# Side-chain changes in a minibinder against a GSKIP domain-containing protein

Our target is a GSKIP domain-containing protein from Cicadellidae.

Target sequence: MEEDQDWDAEAVAVIKDIEPHVKDIRVSSVVPASEGICLNITTLEGQDLCVLLGPSGFSLIGNVHDNVSLDKTNQVFYETPYAFLSSVSPSYVQSFGNLLIKKLNELKESNLNELNEHE

Starting minibinder, 84 residues: SLLRELQRLVRGFRAGVRAFSDEIIREVVRILEELHPLLVDEIPENAAQFEDEEERREFLAFGEDVLEEIQELIRAAKRYLASQ

Predicted starting complex, target first:
């Protein structure tokens, strides 16, 4: 399956996974200088962030929406948005951990003959 | 797709395992250990629903990848917990 370079699809998947655990997440108006797509996030704690989803992973690029304001010399890349949000949002960690357990239990008890449903 | 969703959940958990409490990690491992044998049985049965042989092979290969990711995650999580 060839999903390299489809950042719009990757952003949609990230938004779907993350939106129950934040106050807001959406594609940012910021166009990245390199490959990728930028997202605006408001954490459950009310913190506004602008982040880059790209080939090197997920990174904070601004501490307000739609803005690249942070110094790149200390930029940390996270392999997943989960790792990033876990570092900045304790409420996210609690929310995602509980949902993860719930979803896995639901899968365990579900009718697994539908593993390949249409999206 | 349930299998694609499971893969995303497993990858998300693996990448952030150090951020979760040991209680959450243990519960996830327990559930995955129960889920894995069910998937081993159900993936071939789901593959049989494909009429196209190439699609069937691709689904089986994908299922095998997810099963391996689950096993690796269980092993890694247990090693992490043992080091605590």
């Amino acid at each position: 399956m060839e999903e390299d370079q489809d950042w719009d699809a990757e952003a949609v998947a990230v938004i779907k996974d993350i939106e129950p655990h934040v106050k807001d997440i959406r594609v940012s108006s910021v166009v990245p200088a390199s490959e990728g797509i930028c997202l605006n996030i408001t954490t459950l704690e009310g913190q506004d962030l602008c982040v880059l989803l790209g080939p090197s992973g997920f990174s904070l690029i601004g501490n307000v929406h739609d803005n690249v304001s942070l110094d790149k010399t200390n930029q940390v890349f996270y392999e997943t948005p989960y790792a990033f949000l876990s570092s900045v949002s304790p409420s996210y960690v609690q929310s995602f951990g509980n949902l993860l357990i719930k979803k896995l239990n639901e899968l365990k008890e579900s009718n697994l003959n539908e593993l390949n449903e249409h999206e | 797709s349930l299998l694609r969703e499971l893969q995303r959940l497993v990858r998300g958990f693996r990448a952030g395992v150090r951020a979760f409490s040991d209680e959450i990690i243990r519960e996830v491992v327990r559930i995955l250990e129960e889920l894995h044998p069910l998937l081993v049985d159900e993936i071939p049965e789901n593959a049989a629903q494909f009429e196209d042989e190439e699609e069937r092979r691709e689904f089986l290969a994908f299922g095998e990848d997810v099963l391996e990711e689950i096993q690796e995650l269980i092993r890694a999580a247990k090693r992490y917990l043992a080091s605590q």

All structures and outcomes here are computed predictions, not laboratory measurements.

## Phenylalanine 20 to tyrosine

We begin in a binder loop, changing phenylalanine 20 to tyrosine. This candidate outperforms the starting design in silico and becomes the running best.

Phe20 rests against the target's Phe96 and Gly97, whereas Tyr20 lies against Val93 and Gly97. Nearby, binder Val28 takes over from Ile24 in touching target Ile101. Tyrosine keeps the aromatic ring and adds a hydroxyl, which may suit a spot where glycine leaves the target's backbone accessible.

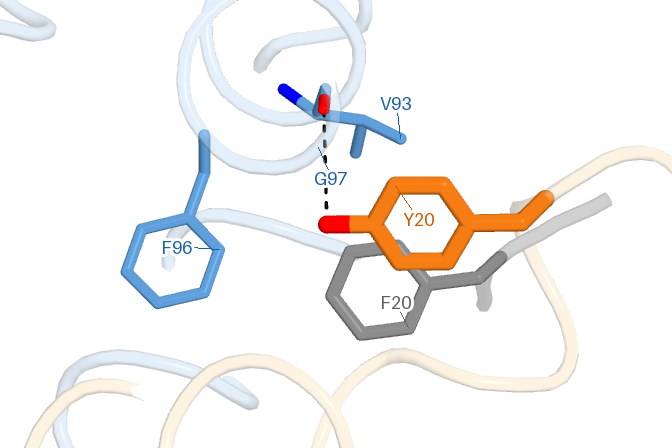
Phenylalanine 20 to tyrosine, with the old side chain in gray, the new one in orange, and target Val93, Phe96 and Gly97 in blue. The close-ups each come from a single predicted structure, whose polar contacts are dashed; a bond that most other predictions lack is treated as absent in the text.

## Leucine 2 to proline

At the beginning of the binder's first helix, we change leucine 2 to proline. The result is superior to the running best by the score, so Pro2 is carried forward with Tyr20.

Leu2 touches target Leu107 and Leu115 and forms a backbone hydrogen bond with the latter. Pro2 keeps only the packing against Leu115, so the contacts do not explain the gain. Proline often fits well at the start of a helix, and its rigidity might steady this end.

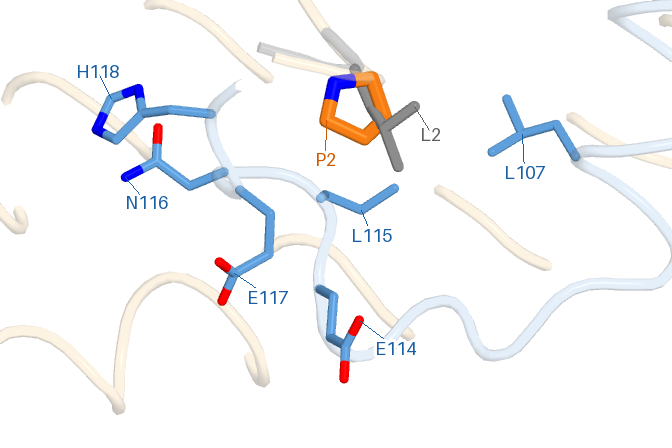
Leucine 2 to proline, near target Leu107, Leu115 and Asn116.

## Isoleucine 31 to leucine and glutamate 42 to alanine

Now take two changes in the binder's second helix: isoleucine 31 to leucine and glutamate 42 to alanine. Together they outperform the running best in silico, and both are kept.

In the preceding design, Ile31 touches only target Leu104. Leu31 also reaches Ile101, Asn105 and Lys108, perhaps because it branches farther from the backbone. Ala42 touches target Leu112, just as the glutamate does. The broader packing makes leucine a tempting explanation, but we cannot divide the credit.

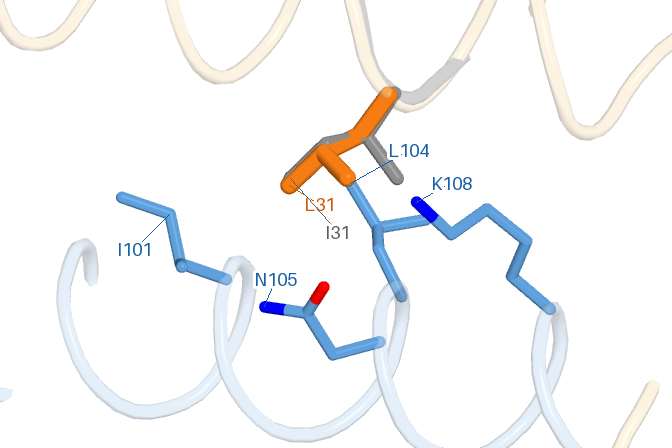
Isoleucine 31 to leucine, facing target Ile101, Leu104, Asn105 and Lys108.

## Alanine 15 to tryptophan

Back in the first helix, we change alanine 15 to tryptophan. This candidate underperforms the running best in silico and is set aside.

Ala15 only grazes target Thr80, Tyr82 and Ala83, while Trp15 lies against Glu79, Thr80 and Tyr82. Notice that more contact need not mean a better fit. The large ring may be awkward to accommodate on this partly polar patch.

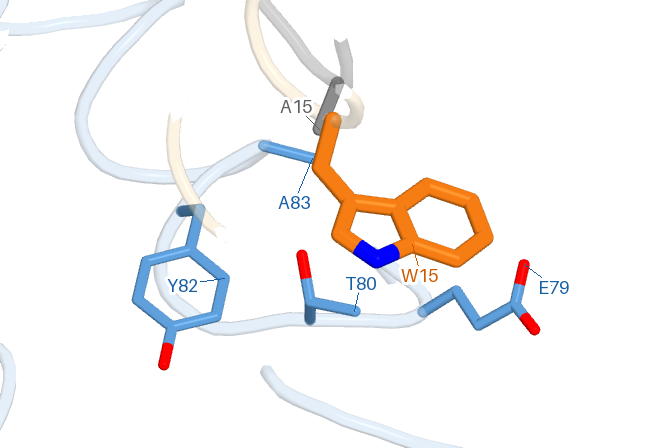
Alanine 15 to tryptophan, beside target Glu79, Thr80, Tyr82 and Ala83.

## Glutamate 34 to alanine

In the second helix, we change glutamate 34 to alanine. By the score, the candidate is about level with the running best, which keeps Glu34.

The glutamate lies along target Lys108 and forms a salt bridge with it, whereas alanine hardly reaches the lysine. That bridge appears dispensable, possibly because pairing the charges only just repays the cost of drawing them away from water.

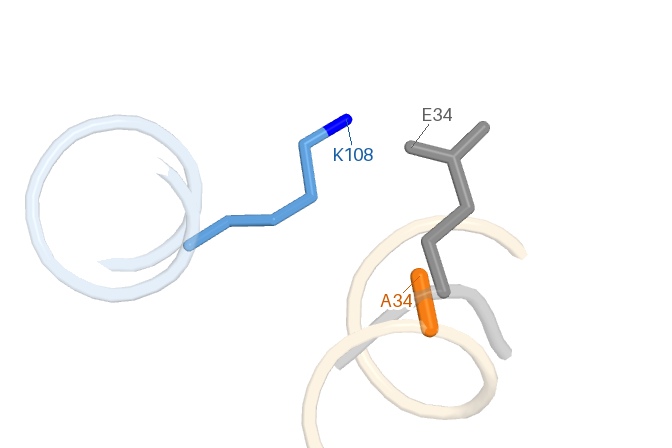
Glutamate 34 to alanine, opposite target Lys108.

## Phenylalanine 59 to asparagine

Moving to the third helix, we change phenylalanine 59 to asparagine. Performance in silico is essentially unchanged, and Phe59 stays.

The ring touches target Leu115 and Asn116, while the smaller, polar asparagine touches only Asn116. We can infer that the predicted binding depends little on having an aromatic group here.

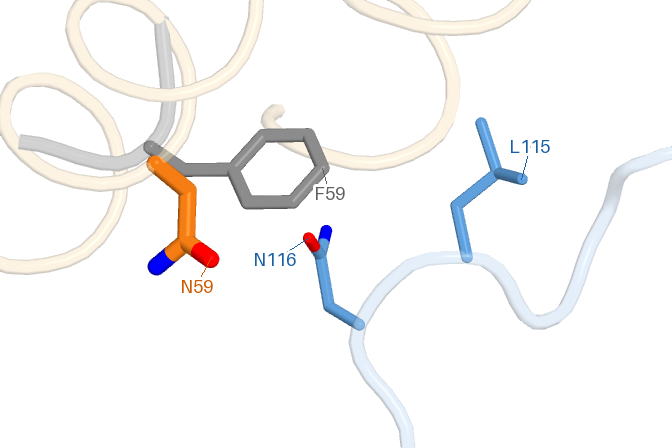
Phenylalanine 59 to asparagine, alongside target Leu115 and Asn116.

## Alanine 15 to aspartate

Returning to the first helix, we change alanine 15 to aspartate. This candidate roughly matches the running best by the score and is not adopted.

Where alanine makes only glancing contact, Asp15 meets target Thr80, Tyr82 and Ala83 and hydrogen-bonds to Thr80. The new bond may merely offset the cost of partly burying a charge. Set beside tryptophan, aspartate suggests that this position tolerates polarity more readily than bulk.

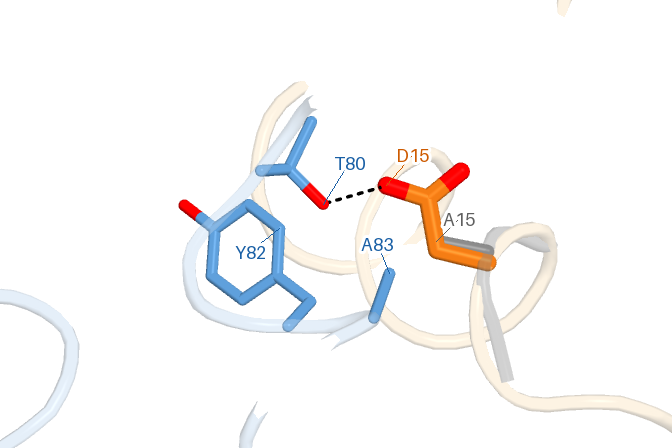
Alanine 15 to aspartate, near target Thr80, Tyr82 and Ala83.

## Glycine 12 to valine

One helical turn earlier, we change glycine 12 to valine. The candidate is far inferior by the score, so the running best keeps its glycine.

Gly12 sits just within reach of target Tyr82 and Phe96, and valine presses against both rings. Elsewhere, binder Leu9 loses target Leu99, and binder Tyr20 loses the hydrogen bonds it makes in the running best to the backbone of target Val93 and Gly97. A plausible reading is that glycine lets the helix lie close, while a branched side chain forces it to shift.

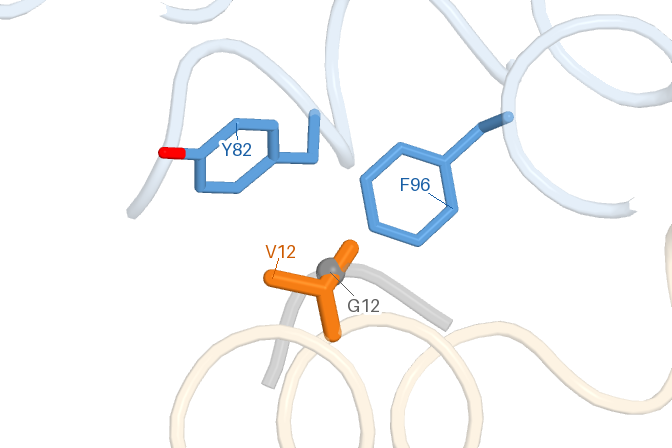
Glycine 12 to valine, facing target Tyr82 and Phe96.

## Serine 1 to threonine and glutamate 34 to glutamine

Here we combine serine 1 to threonine, at the binder's amino terminus, with glutamate 34 to glutamine. The pair performs on a par with the running best in silico, and neither is kept.

Thr1 retains serine's contact with target Glu117 and adds Asn116. Gln34 still lies against target Lys108, with a hydrogen bond replacing the salt bridge. As with alanine, the charge at position 34 seems optional.

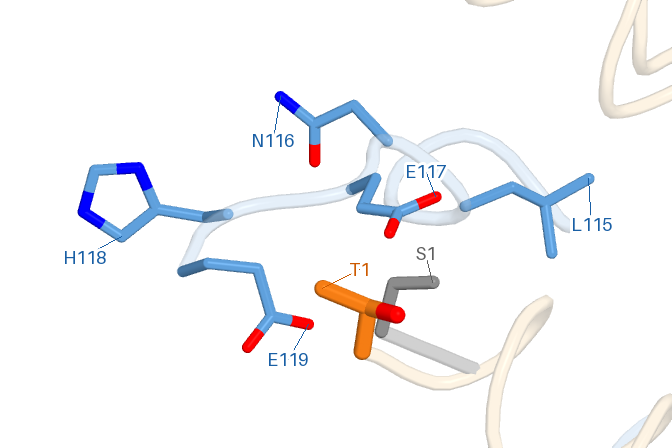
Serine 1 to threonine, beside the target segment from Leu115 to Glu119.

## Leucine 31 to alanine

In the second helix, we now change leucine 31 to alanine. In silico it underperforms the running best, and Leu31 stays.

Leucine spans target Ile101, Leu104, Asn105 and Lys108, but alanine reaches only Leu104. Binder Glu34 also stops resting against Lys108. Because this change comes alone, it gives us direct evidence that position 31 matters to the prediction, probably by covering this stretch of the target helix.

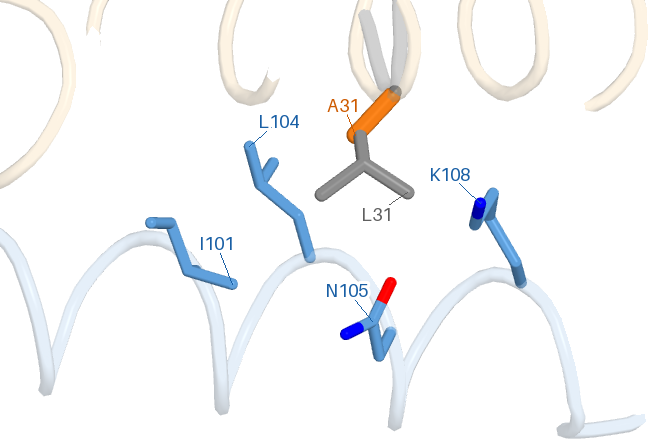
Leucine 31 to alanine, opposite target Ile101, Leu104, Asn105 and Lys108.

## Arginine 8 to lysine and leucine 31 to lysine

This candidate changes arginine 8 to lysine in the first helix and leucine 31 to lysine in the second. It is comparable to the running best by the score and is not carried forward.

Lys8 preserves arginine's salt bridge with target Asp17, without the close approach to the like-charged Lys16. Lys31 still touches target Ile101 and Leu104, and it hydrogen-bonds to Asn105. Its long hydrocarbon stem may stand in for leucine, although the two changes could also be offsetting each other.

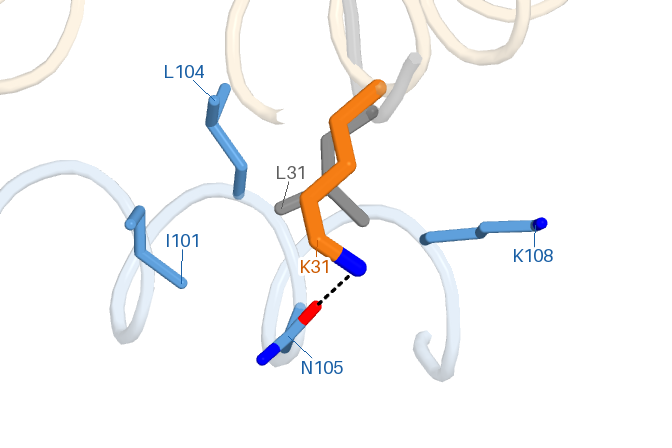
Leucine 31 to lysine, near target Ile101, Leu104, Asn105 and Lys108.

## Arginine 4 to glutamate

Next we reverse a charge in the first helix, changing arginine 4 to glutamate. We see no appreciable difference in silico, and the running best keeps Arg4.

Arginine forms a salt bridge with target Glu117, while glutamate gives that up and merely brushes His118. This pairing, close to the end of the target chain, appears to contribute little.

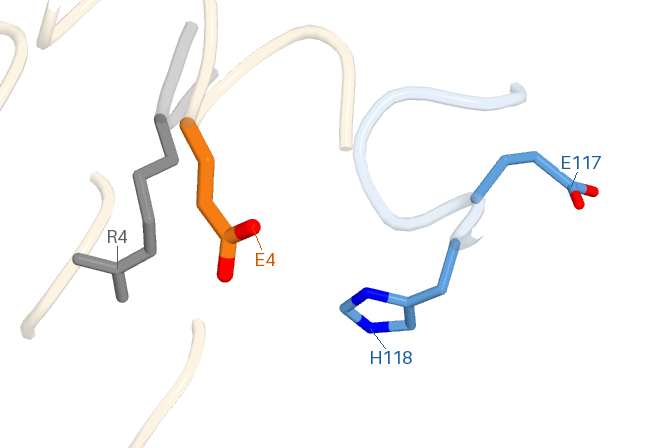
Arginine 4 to glutamate, beside target Glu117 and His118.

## Glycine 16 to alanine and leucine 31 to glycine

Now consider glycine 16 to alanine, in the first helix, together with leucine 31 to glycine. By the score, this candidate is inferior to the running best, and both changes are dropped.

Position 16 scarcely meets target Ser86 with either residue. Gly31 gives up leucine's packing, leaving faint contact with target Leu104 and Lys108, and binder Tyr20 loses its hydrogen bond to target Gly97. The earlier alanine at position 31 makes the missing leucine a likely cause, though Ala16 may contribute.

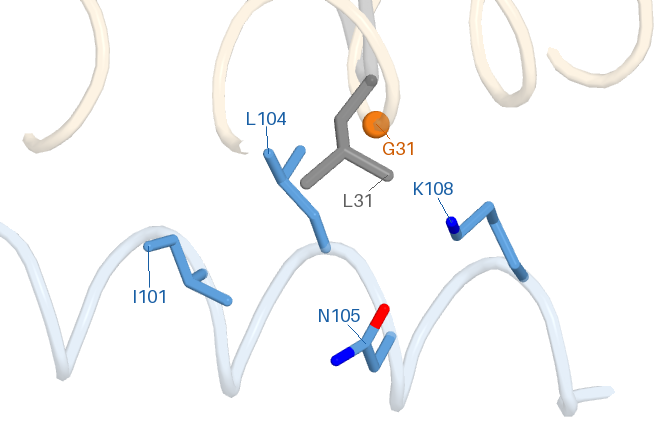
Leucine 31 to glycine, facing target Ile101, Leu104, Asn105 and Lys108.

## Leucine 9 to isoleucine

In the first helix, we change leucine 9 to isoleucine. The candidate underperforms the running best in silico by a wide margin, so Leu9 stays.

Leucine nestles among target Phe96, Leu99, Leu100 and Lys103. Isoleucine keeps these neighbours except Leu99, and binder Ile24 loses target Ile101. Those differences look modest for so large an effect. Since the two side chains are isomers, shape is the likely issue: branching next to the backbone may suit both the pocket and the helix less well.

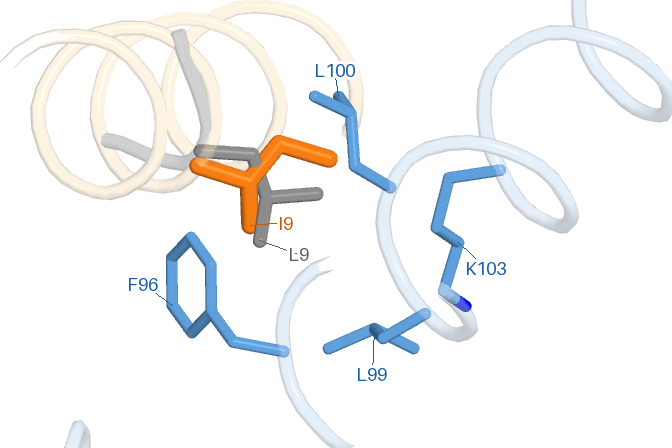
Leucine 9 to isoleucine, among target Phe96, Leu99, Leu100 and Lys103.

## Leucine 31 to tyrosine

Back in the second helix, we change leucine 31 to tyrosine. The score puts this candidate about even with the running best, which retains leucine.

Tyr31 gives up target Ile101 but still covers Leu104, Asn105 and Lys108, adding a hydrogen bond to Asn105. Taken together, the variants suggest that position 31 needs sufficient reach more than one particular chemistry.

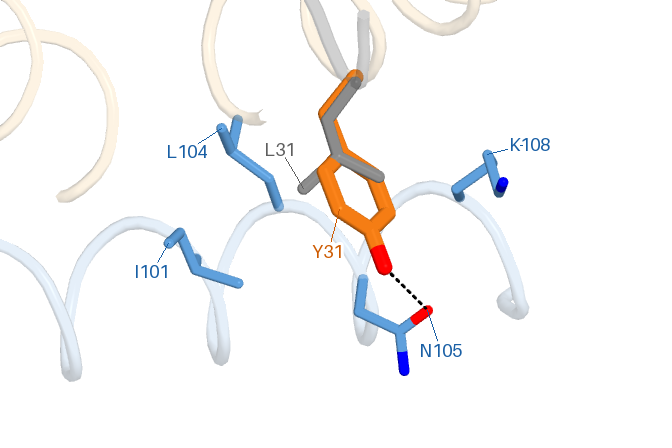
Leucine 31 to tyrosine, alongside target Ile101, Leu104, Asn105 and Lys108.

## Leucine 38 to arginine

Farther along that helix, we change leucine 38 to arginine. It performs much like the running best in silico and is not adopted.

Leu38 rests on target Lys108. Arginine instead touches Leu112 and hydrogen-bonds to the backbone of target Lys108 and Ser110. Meanwhile, binder Leu31 loses target Ile101 and binder Phe59 loses target Leu115, so gains and losses may cancel.

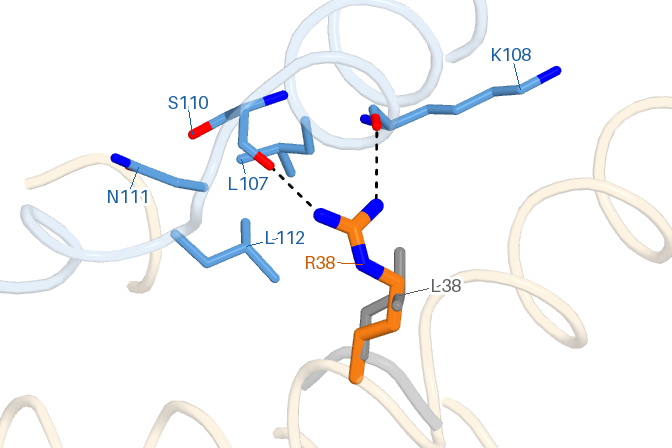
Leucine 38 to arginine, near target Lys108, Ser110 and Leu112.

## Tyrosine 20 to tryptophan and glutamate 34 to tyrosine

We pair tyrosine 20 to tryptophan, in the loop, with glutamate 34 to tyrosine. The result is markedly inferior to the running best by the score, and neither change is kept.

Trp20 touches target Val93, Phe96 and Gly97 but lacks tyrosine's hydrogen bonds to the backbone of Val93 and Gly97. Tyr34 lies against target Lys108 without a salt bridge. Since position 34 tolerates alanine and glutamine, suspicion falls on the tryptophan, but neither change is tested alone.

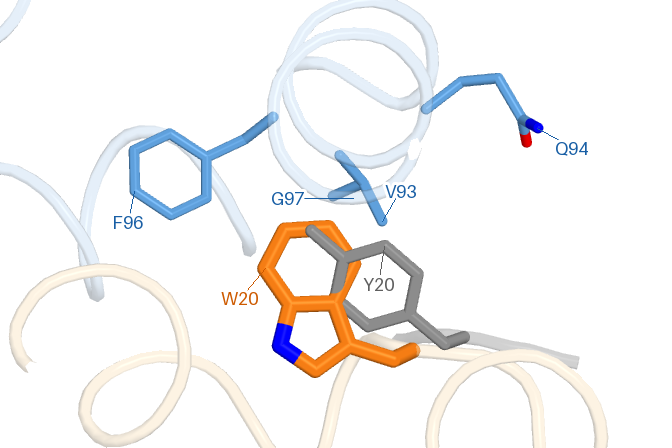
Tyrosine 20 to tryptophan, beside target Val93, Gln94, Phe96 and Gly97.

## The overall best and what the predictions favor

The overall best is our third candidate, which combines leucine 2 to proline, phenylalanine 20 to tyrosine, isoleucine 31 to leucine and glutamate 42 to alanine. It far outperforms the starting design in silico, and its interface is predicted with confidence.

Final sequence: SPLRELQRLVRGFRAGVRAYSDEIIREVVRLLEELHPLLVDAIPENAAQFEDEEERREFLAFGEDVLEEIQELIRAAKRYLASQ

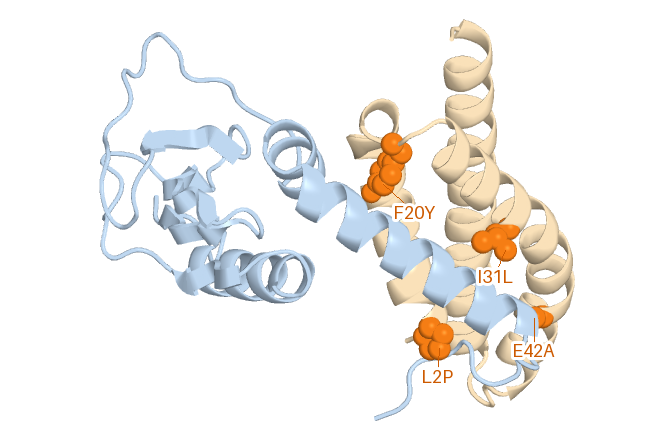
The whole final complex, with the target in pale blue, the binder in pale orange, and side chains that differ from the start as orange spheres.

So what does this target want? The predictions favor a close fit along its helix from Val93 to Lys108. On the binder, that means leucine at position 9, glycine at 12, tyrosine at 20 to bond with the target backbone, and a side chain with reach at 31. Leucine serves there, with tyrosine and apparently lysine tolerated. Proline is favored over leucine at position 2.

Binder Leu6, Phe13, Val28, Leu32 and Leu35 extend the modelled hydrophobic face, while Asn46 and Gln49 hydrogen-bond to the backbone of the target's following loop, though none of these is varied here. Binder positions 4, 34, 38 and 59 look permissive, and the salt bridges at 4 and 34 bring little predicted benefit.

The predictions argue against isoleucine at 9, valine at 12, a bulky ring at 15, a very short side chain at 31, and probably tryptophan at 20. Above all, they favor side chains whose shape matches the space the target offers.